Antibody Fv designs against a cyanobacterial toxin

The target is a toxin from the Cyanobacteriota/Melainabacteria group: MSRLKFANTARKDLQQIHDFISEDNEVAAERVIDSLESRCRTLVDMPHVGRKRDELAPGLRSVTQGNYVILYISTASGVFIVRVLHSKMDIENIPLFDS

The starting Fv, numbered sequentially along each chain: VH: QVQLQQSGAELVKPGASVKLSCKASGYTFTSFDMYWVKQRPGQGLEWIGEINPKDGKTNFNEKFKSKATLTVDKSSSTAYMQLSSLTSEDSAVYYCTRGTPFYYWGQGTLVTVSA VL: DIQMTQSPASLSVSVGETVTITCRASENIDDELAWYQQKQGKSPQLLVYAADYLLDGVPSRFSGSGSGTQYSLKINSLQSEDFGSYYCQHLYSSPYTFGGGTKLEIK

Co-folded model of the target and the binder:
Amino acid sequence: MSRLKFANTARKDLQQIHDFISEDNEVAAERVIDSLESRCRTLVDMPHVGRKRDELAPGLRSVTQGNYVILYISTASGVFIVRVLHSKMDIENIPLFDS
Amino acid sequence: QVQLQQSGAELVKPGASVKLSCKASGYTFTSFDMYWVKQRPGQGLEWIGEINPKDGKTNFNEKFKSKATLTVDKSSSTAYMQLSSLTSEDSAVYYCTRGTPFYYWGQGTLVTVSA
Amino acid sequence: DIQMTQSPASLSVSVGETVTITCRASENIDDELAWYQQKQGKSPQLLVYAADYLLDGVPSRFSGSGSGTQYSLKINSLQSEDFGSYYCQHLYSSPYTFGGGTKLEIK
Repeated sequence: MSRLKFANTARKDLQQIHDFISEDNEVAAERVIDSLESRCRTLVDMPHVGRKRDELAPGLRSVTQGNYVILYISTASGVFIVRVLHSKMDIENIPLFDS
Repeated sequence: QVQLQQSGAELVKPGASVKLSCKASGYTFTSFDMYWVKQRPGQGLEWIGEINPKDGKTNFNEKFKSKATLTVDKSSSTAYMQLSSLTSEDSAVYYCTRGTPFYYWGQGTLVTVSA
Repeated sequence: DIQMTQSPASLSVSVGETVTITCRASENIDDELAWYQQKQGKSPQLLVYAADYLLDGVPSRFSGSGSGTQYSLKINSLQSEDFGSYYCQHLYSSPYTFGGGTKLEIK
């Protein structure tokens, strides 16, 4: 029933994270991406665990994984991952959909 | 509370230009893109374009690229849309809305182009 | 550009009936779809985004569904305050086009 889905922006974020890290260390890049995807999968079981971020968008929540913040919403069909951003980024300056 | 306050109705002649404003309050103006939408009387919604208020970068629906110019004034937290070479096809209500998702909308500005 | 085909263009229905409005995208939009209600003379109001996330304060008789290219907004047990126009919009890629709208009239 519950599904894990990624917005186009979140897929782009993950690709950019991978590309940035793999310039120096491909193995580390893959390990970071795997940890982020695993964290996203756990949200399906506990979708309300994240901090409410209604100031960014209605129903938005965030969790952290390593140096990253995962922005998501809990929908009727499951969990929709909107963005995956480095924790040092100013999240308020980044559009949630379409970059 | 987030508010987008738009300028008042405009009655203008064909061939003229008009500049519409959208004053933002209740949030950090430079943190969210501003979007503009057209609605002709009795018709649907058309997306015009967007502007990033931090750096002024714009993106347009191709249909409106030569018609609309988007700017911002950071010091007054105000976005502007100028419509040029007005024709009767430009008679519409124009909305500003803060991006993603489009939860916050201005009240709309009616532009009437009449000889 | 992604085209959004919305149907029906208008409906005349009675209070208490169930209404379904549909939207077809010309290509996959990965559930990046919003639904709006617009009352005459007012700004659009967001009801649903991400295909099926219903905003707080929107009555539970509204629901969104769909995936890929096919999406729907359902209104169960229609109330008199539900009349107005409804629009879908994709947020997948610029330009963020709207469907043509559905005018919902109460008999």

All structures and binding changes here are predicted, not measured.

The first mutant puts aspartate in place of heavy-chain Arg98, which grazes target Glu55 and Leu56, and tryptophan in place of light-chain Tyr92, which rests on target Asn8. With these applied, binding is presumably much reduced. No reliable pose emerges, so the charge reversal and the larger ring remain equally suspect.

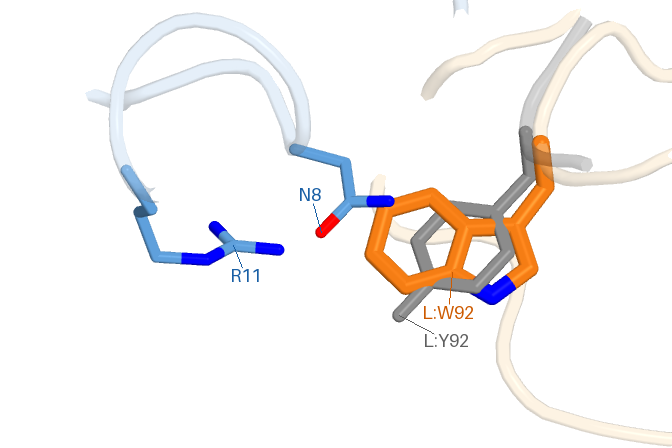
Tryptophan in place of light-chain Tyr92, overlaid on the earlier pose near Asn8 and Arg11, with old side chains gray, new ones orange and the target blue. Here and below, any dashes link polar atoms that lie close in one sampled model; the text follows the consensus of the predictions, so the two can differ.

Next, glycine replaces heavy-chain Ser31, hydrogen-bonded to target Asn93, and isoleucine replaces light-chain Tyr49, which bonds to the target's Pro58 backbone and packs against Ile73 and Phe97. The takeaway is that predicted binding deteriorates badly. The placement is uncertain, but neither new side chain can hydrogen-bond, which may matter.

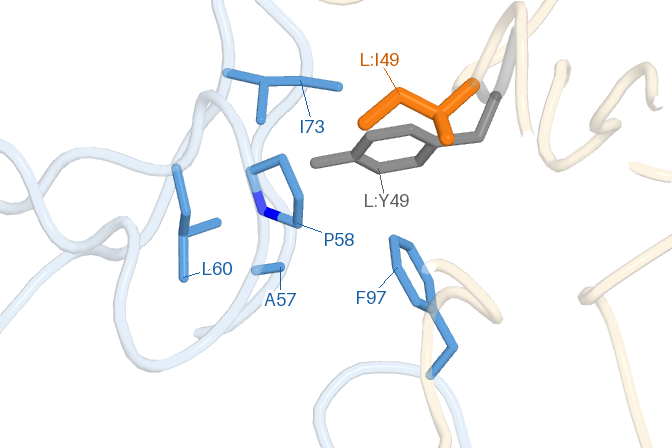
Isoleucine in place of light-chain Tyr49, with target Pro58, Ile73 and Phe97.

Phenylalanine goes in place of heavy-chain Thr100, which touches target Phe97, and glutamate in place of light-chain Asp52, which hydrogen-bonds to target Thr75 and Ser77. The computed verdict is a large loss. Both side chains grow, but without a trustworthy pose the cause stays open.

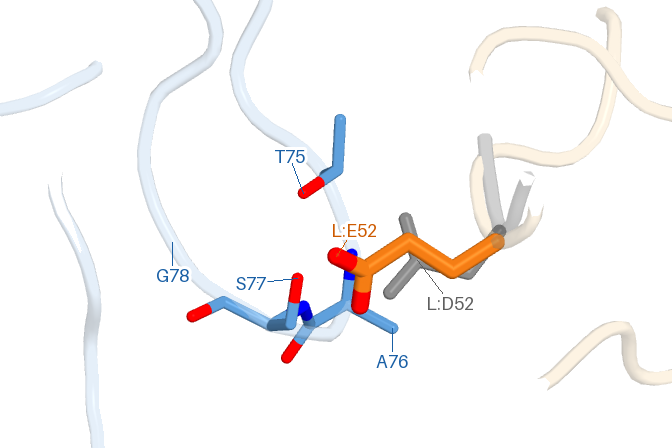
Glutamate in place of light-chain Asp52, overlaid on the earlier pose beside target Thr75 to Gly78.

Four light-chain changes follow: glutamate for Asp30, paired with target Arg11; threonine for Tyr53, lying across target Pro58, Gly59, Ile73 and Thr75; arginine for Leu91, on target Phe97; and asparagine for Tyr92, on target Asn8. This mutant should bind far less tightly than the reference. It docks unconvincingly, perhaps because so much nonpolar surface is gone.

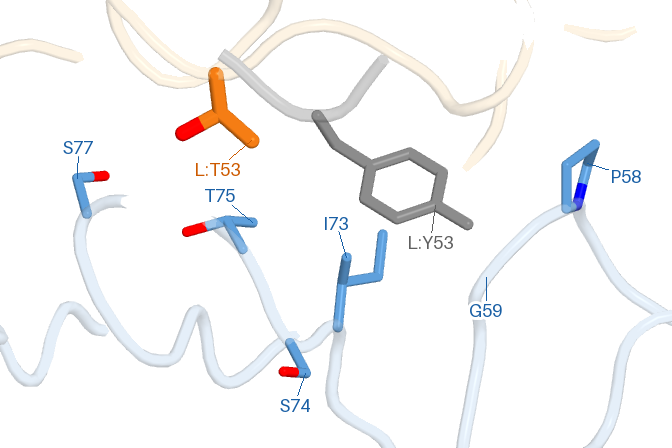
Threonine in place of light-chain Tyr53, with target Pro58, Gly59, Ile73 and Thr75.

In the heavy chain, tryptophan replaces Phe32, on target Leu56, and serine replaces Asp33, which has no steady partner. Methionine replaces light-chain Glu32, which touches target Ala7, Phe80 and Phe97 and bonds to the Asn8 backbone, and serine replaces light-chain Tyr96, bonded to target Asp98. The calculations indicate that this disfavors the complex. The tryptophan makes only glancing contacts, the methionine loses the bond and Phe80, and light-chain Ser96 holds nothing; any of these could contribute.

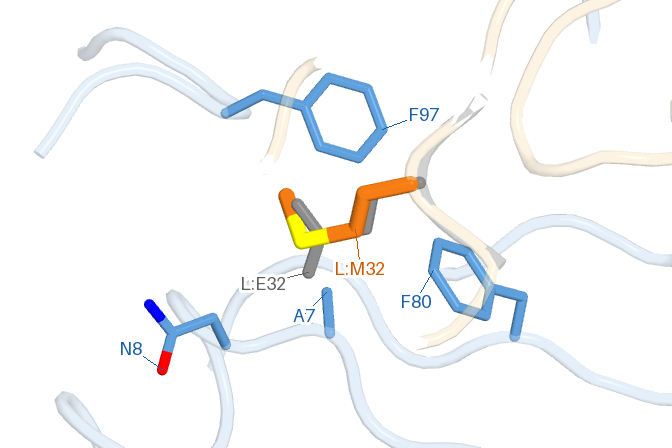
Methionine in place of light-chain Glu32, with target Ala7, Asn8, Phe80 and Phe97.

Now threonine goes in place of light-chain Ser93, which has no steady contact, and asparagine in place of light-chain Tyr96, the partner of target Asp98. Binding is presumably enhanced, and this becomes the reference. The threonine brushes Asp98 while the asparagine bonds to its backbone. A compact amide may suit the target's tail, though the two changes share the credit.

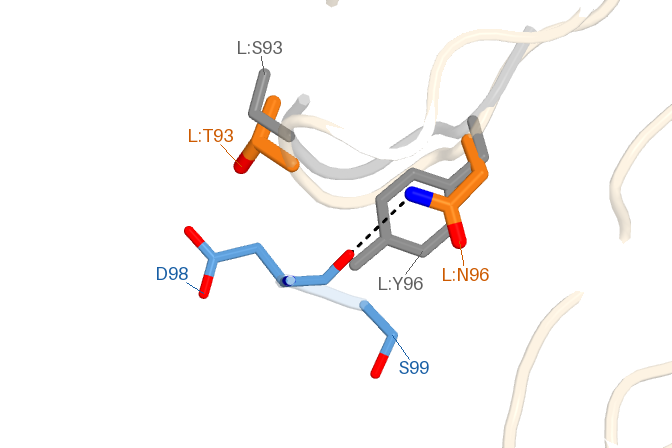
Asparagine for light-chain Tyr96 and threonine for Ser93, with target Asp98 and Ser99.

Alanine replaces heavy-chain Asp33, now grazing target Pro95, and phenylalanine replaces heavy-chain Thr100, on target Phe97. Leucine replaces light-chain Glu32 and arginine light-chain Asn96, which bond to the target backbone at Asn8 and Asp98 respectively. Predicted binding deteriorates sharply. The arginine forms a salt bridge with Asp98, and the leucine and phenylalanine both meet Phe97. Both backbone bonds go, but others appear at Asn8, so the contacts hardly explain so large a drop.

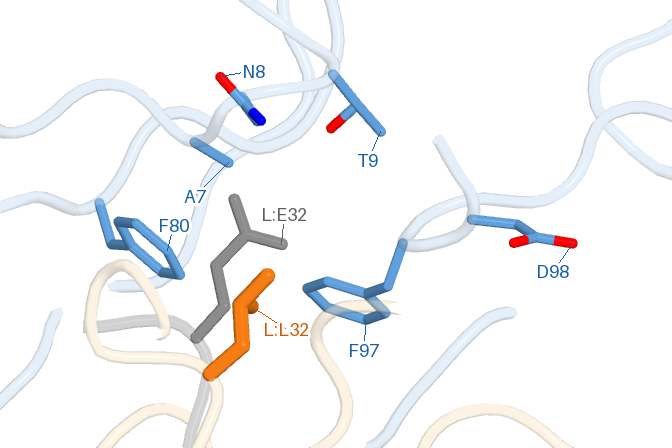
Leucine in place of light-chain Glu32, with target Ala7, Asn8, Phe80 and Phe97.

Phenylalanine again replaces heavy-chain Thr100, on target Phe97, while isoleucine replaces both heavy-chain Pro101 and light-chain Leu55, neighbors of target Pro58. Light-chain Thr93, brushing target Asp98, reverts to serine. The modelled verdict is a loss. The phenylalanine moves onto target Leu56 and Ile94 to Leu96, and Ile101 packs more closely, but light-chain Tyr49 and Tyr53 lose their packing on Pro58. The added bulk may displace them.

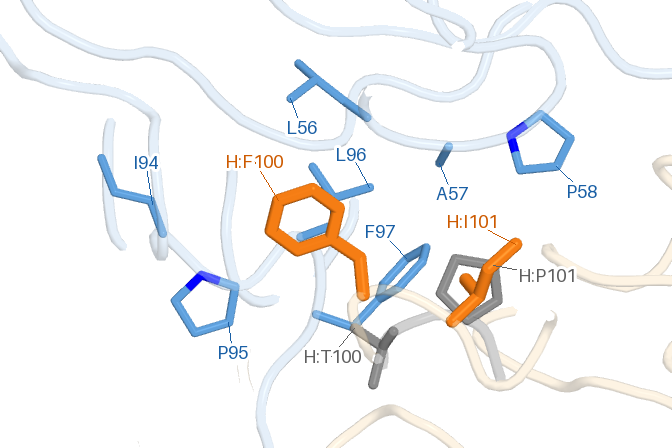
Phenylalanine for heavy-chain Thr100 and isoleucine for Pro101, with target Leu56 to Pro58 and Ile94 to Phe97.

The next mutant has phenylalanine in place of heavy-chain Lys54, which lies against target Asn93, and asparagine in place of light-chain Asp30, paired with target Arg11. It should bind much more weakly than the reference. The pose shifts: the phenylalanine meets target Met89, the asparagine bonds to Lys5, and two contacts with Phe97 disappear. The two charges may have helped keep the Fv in register.

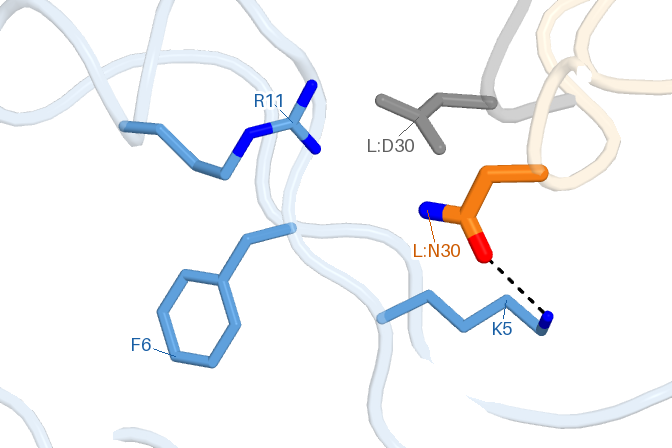
Asparagine in place of light-chain Asp30, with target Lys5, Phe6 and Arg11.

Histidine replaces heavy-chain Ser31, now on target Glu92, and valine replaces heavy-chain Phe32, on target Leu56. Valine also replaces light-chain Glu32 and lysine light-chain Asn96, the backbone partners of target Asn8 and Asp98. The calculations find this about neutral, and the reference stays. Leu56 is released, but the histidine adds target Asn93, the lysine pairs with Asp98, and the light-chain Tyr92 backbone picks up Asn8. Gains and losses plausibly cancel.

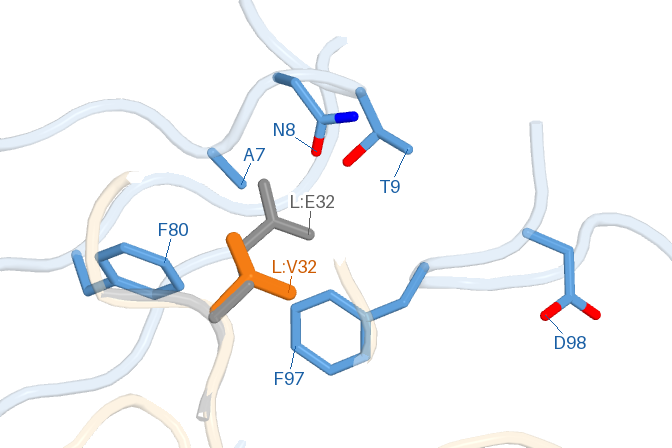
Valine in place of light-chain Glu32, with target Ala7, Asn8, Phe80 and Phe97.

Histidine for heavy-chain Ser31, on target Glu92, now comes with arginine for heavy-chain Thr100, on target Phe97, and with leucine for light-chain Tyr49 and valine for Tyr53, the rings covering target Pro58 and Ile73. Binding is presumably reduced. The histidine bonds to Glu92 and the arginine to Asp98, but the pose shifts, breaking salt bridges to target Lys5 and Arg11. Both smaller side chains leave Pro58 and Ile73, suggesting that the rings anchor this patch.

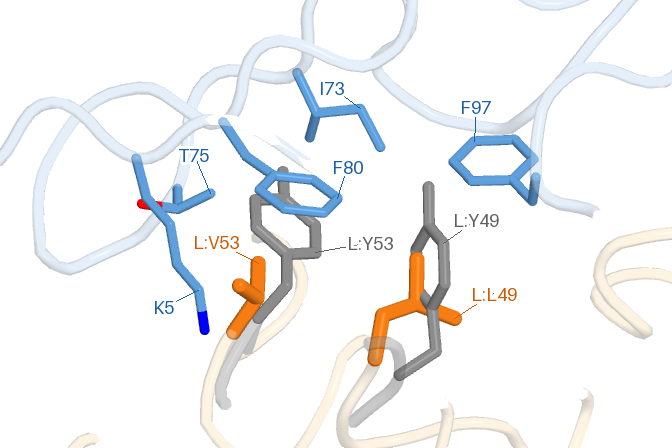
Valine for light-chain Tyr53 and leucine for Tyr49, with the old binder overlaid on the new pose near target Lys5, Ile73, Thr75, Phe80 and Phe97.

Alanine goes in place of light-chain Asp52, bonded to target Thr75 and Ser77, and histidine in place of light-chain Leu91, on target Phe97. Here predicted binding falls steeply. No dependable pose results; alanine cannot make those bonds, and histidine may be too polar for Phe97.

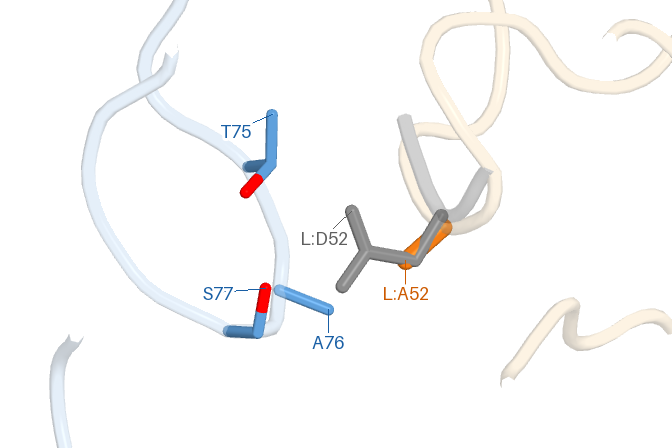
Alanine in place of light-chain Asp52, overlaid on the earlier pose beside target Thr75 to Ser77.

Tyrosine replaces heavy-chain Thr30, which skims target Asn93, and valine replaces heavy-chain Phe32, on target Leu56. The computed verdict is a heavy loss. The tyrosine gains nothing and the valine leaves Leu56. That valine also appeared in the neutral mutant, so either the tyrosine is costly or other changes compensated there.

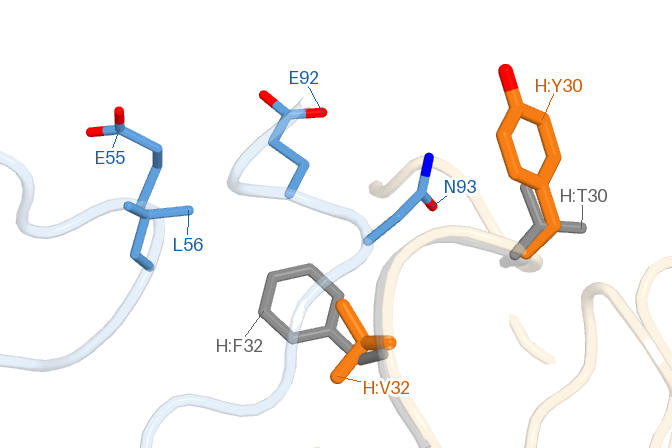
Valine for heavy-chain Phe32 and tyrosine for Thr30, with target Glu55, Leu56, Glu92 and Asn93.

Two conservative light-chain changes put glutamate in place of Asp30, paired with target Arg11, and asparagine in place of Asp52, bonded to target Thr75 and Ser77. This mutant should bind less tightly than the reference. The glutamate reaches both Arg11 and target Lys5, but light-chain Asp31 loses Lys5, so a salt bridge apparently just changes hands. The asparagine keeps the side-chain bonds yet drops the one to the Ser77 backbone, which may favor a carboxylate.

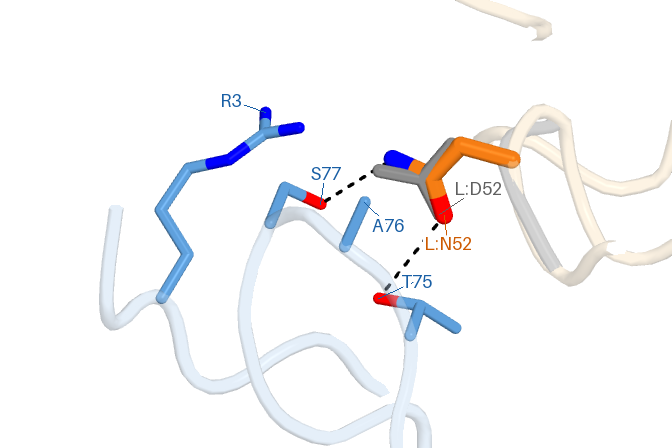
Asparagine in place of light-chain Asp52, with target Arg3 and Thr75 to Ser77.

In the heavy chain, glutamate replaces Ser31, on target Glu92; asparagine replaces Asp33, grazing target Pro95; and aspartate replaces Tyr35, bonded to target Ser99. Valine replaces light-chain Leu55, on target Pro58. The calculations indicate that this favors the complex, and it becomes the reference. Asp35 loses contact and Val55 loosens, but heavy-chain Asn33, Asn52 and the backbones of Thr30 and Glu31 all bond to target Asn93, while heavy-chain Lys54 pairs with Glu92. This network probably drives the gain, though no single change can claim it.

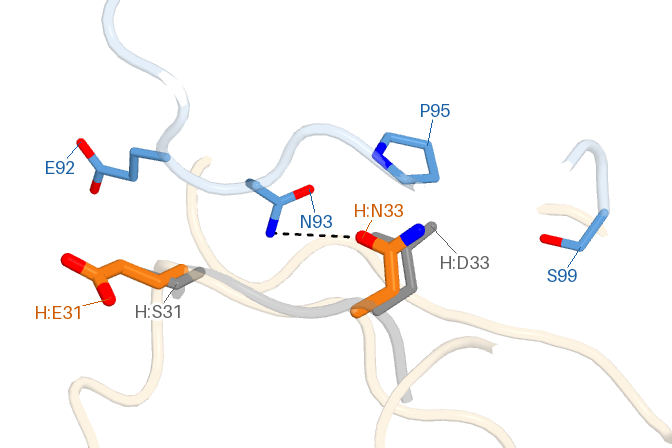
Glutamate for heavy-chain Ser31 and asparagine for Asp33, with target Glu92, Asn93, Pro95 and Ser99.

Tyrosine goes in place of heavy-chain Asn33 and aspartate in place of heavy-chain Asn52, both partners of target Asn93. With these applied, binding is presumably far weaker. The pose becomes unreliable, consistent with a ring crowding the network or a charge sitting badly near target Glu92.

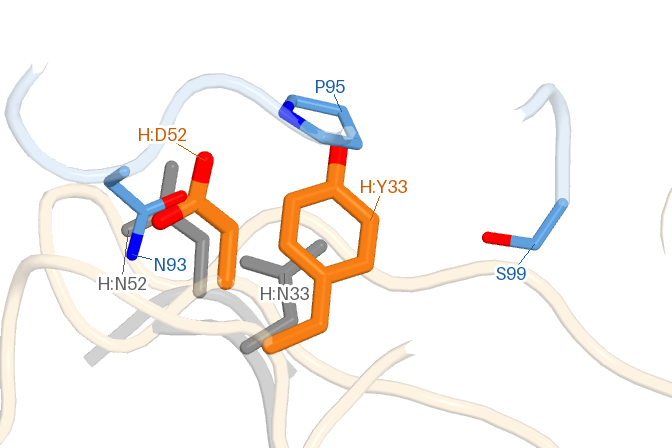
Tyrosine for heavy-chain Asn33 and aspartate for Asn52, overlaid on the earlier pose near target Asn93, Pro95 and Ser99.

Leucine replaces heavy-chain Phe32, on target Leu56, and glycine replaces heavy-chain Tyr103, on target Pro58. Glutamate replaces light-chain Asp52, bonded to target Thr75 and Ser77, and asparagine replaces light-chain Tyr53, spread over target Pro58, Gly59, Ile73 and Thr75. Predicted binding deteriorates greatly. The glutamate keeps its hydrogen bonds, so the likelier cause is losing three rings: the leucine leaves Leu56, the glycine touches nothing, and the asparagine retains only Ile73.

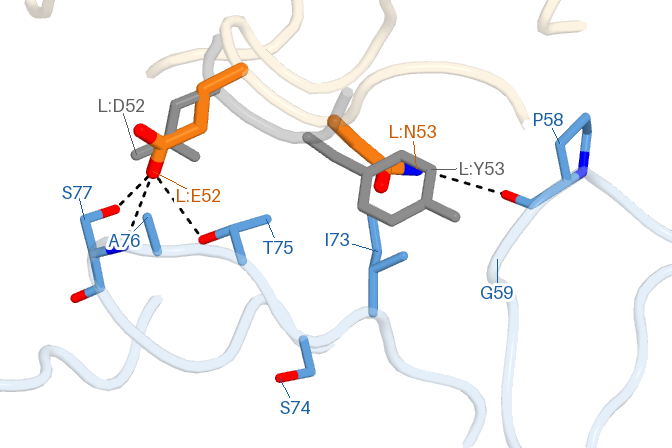
Asparagine for light-chain Tyr53 and glutamate for Asp52, with target Pro58, Gly59 and Ile73 to Ser77.

The best design carries heavy-chain Glu31, Asn33 and Asp35 with light-chain Val55, Thr93 and Asn96. It is predicted to bind far better than the start, through a confidently modelled interface: VH: QVQLQQSGAELVKPGASVKLSCKASGYTFTEFNMDWVKQRPGQGLEWIGEINPKDGKTNFNEKFKSKATLTVDKSSSTAYMQLSSLTSEDSAVYYCTRGTPFYYWGQGTLVTVSA VL: DIQMTQSPASLSVSVGETVTITCRASENIDDELAWYQQKQGKSPQLLVYAADYLVDGVPSRFSGSGSGTQYSLKINSLQSEDFGSYYCQHLYTSPNTFGGGTKLEIK

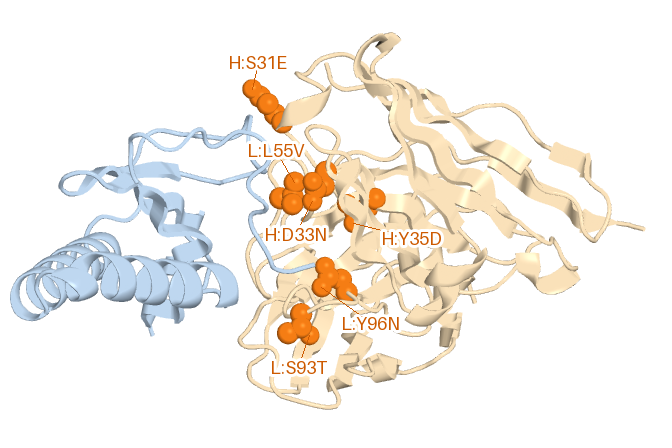
The final complex, with the target pale blue, the binder pale orange and changed side chains as orange spheres.

The predictions favor a preserved nonpolar center: light-chain Tyr49 and Tyr53 over target Pro58 and Ile73, heavy-chain Tyr103 on Pro58, and light-chain Leu91 and heavy-chain Pro101 against target Phe97. Around it they favor light-chain carboxylates, with Asp30 at target Arg11, Asp31 at Arg3 and Asp52 at the Thr75 to Ser77 loop. The modelled gains accompany compact amides facing the target's tail, heavy-chain Asn33 joining Asn52 at target Asn93 and light-chain Asn96 at the Asp98 backbone.

They argue against shrinking the central tyrosines, enlarging heavy-chain Thr100, or making light-chain Leu91 polar, and a new salt bridge to target Asp98 never comes with a predicted gain. Because changes always come in groups, each single-position preference remains an inference.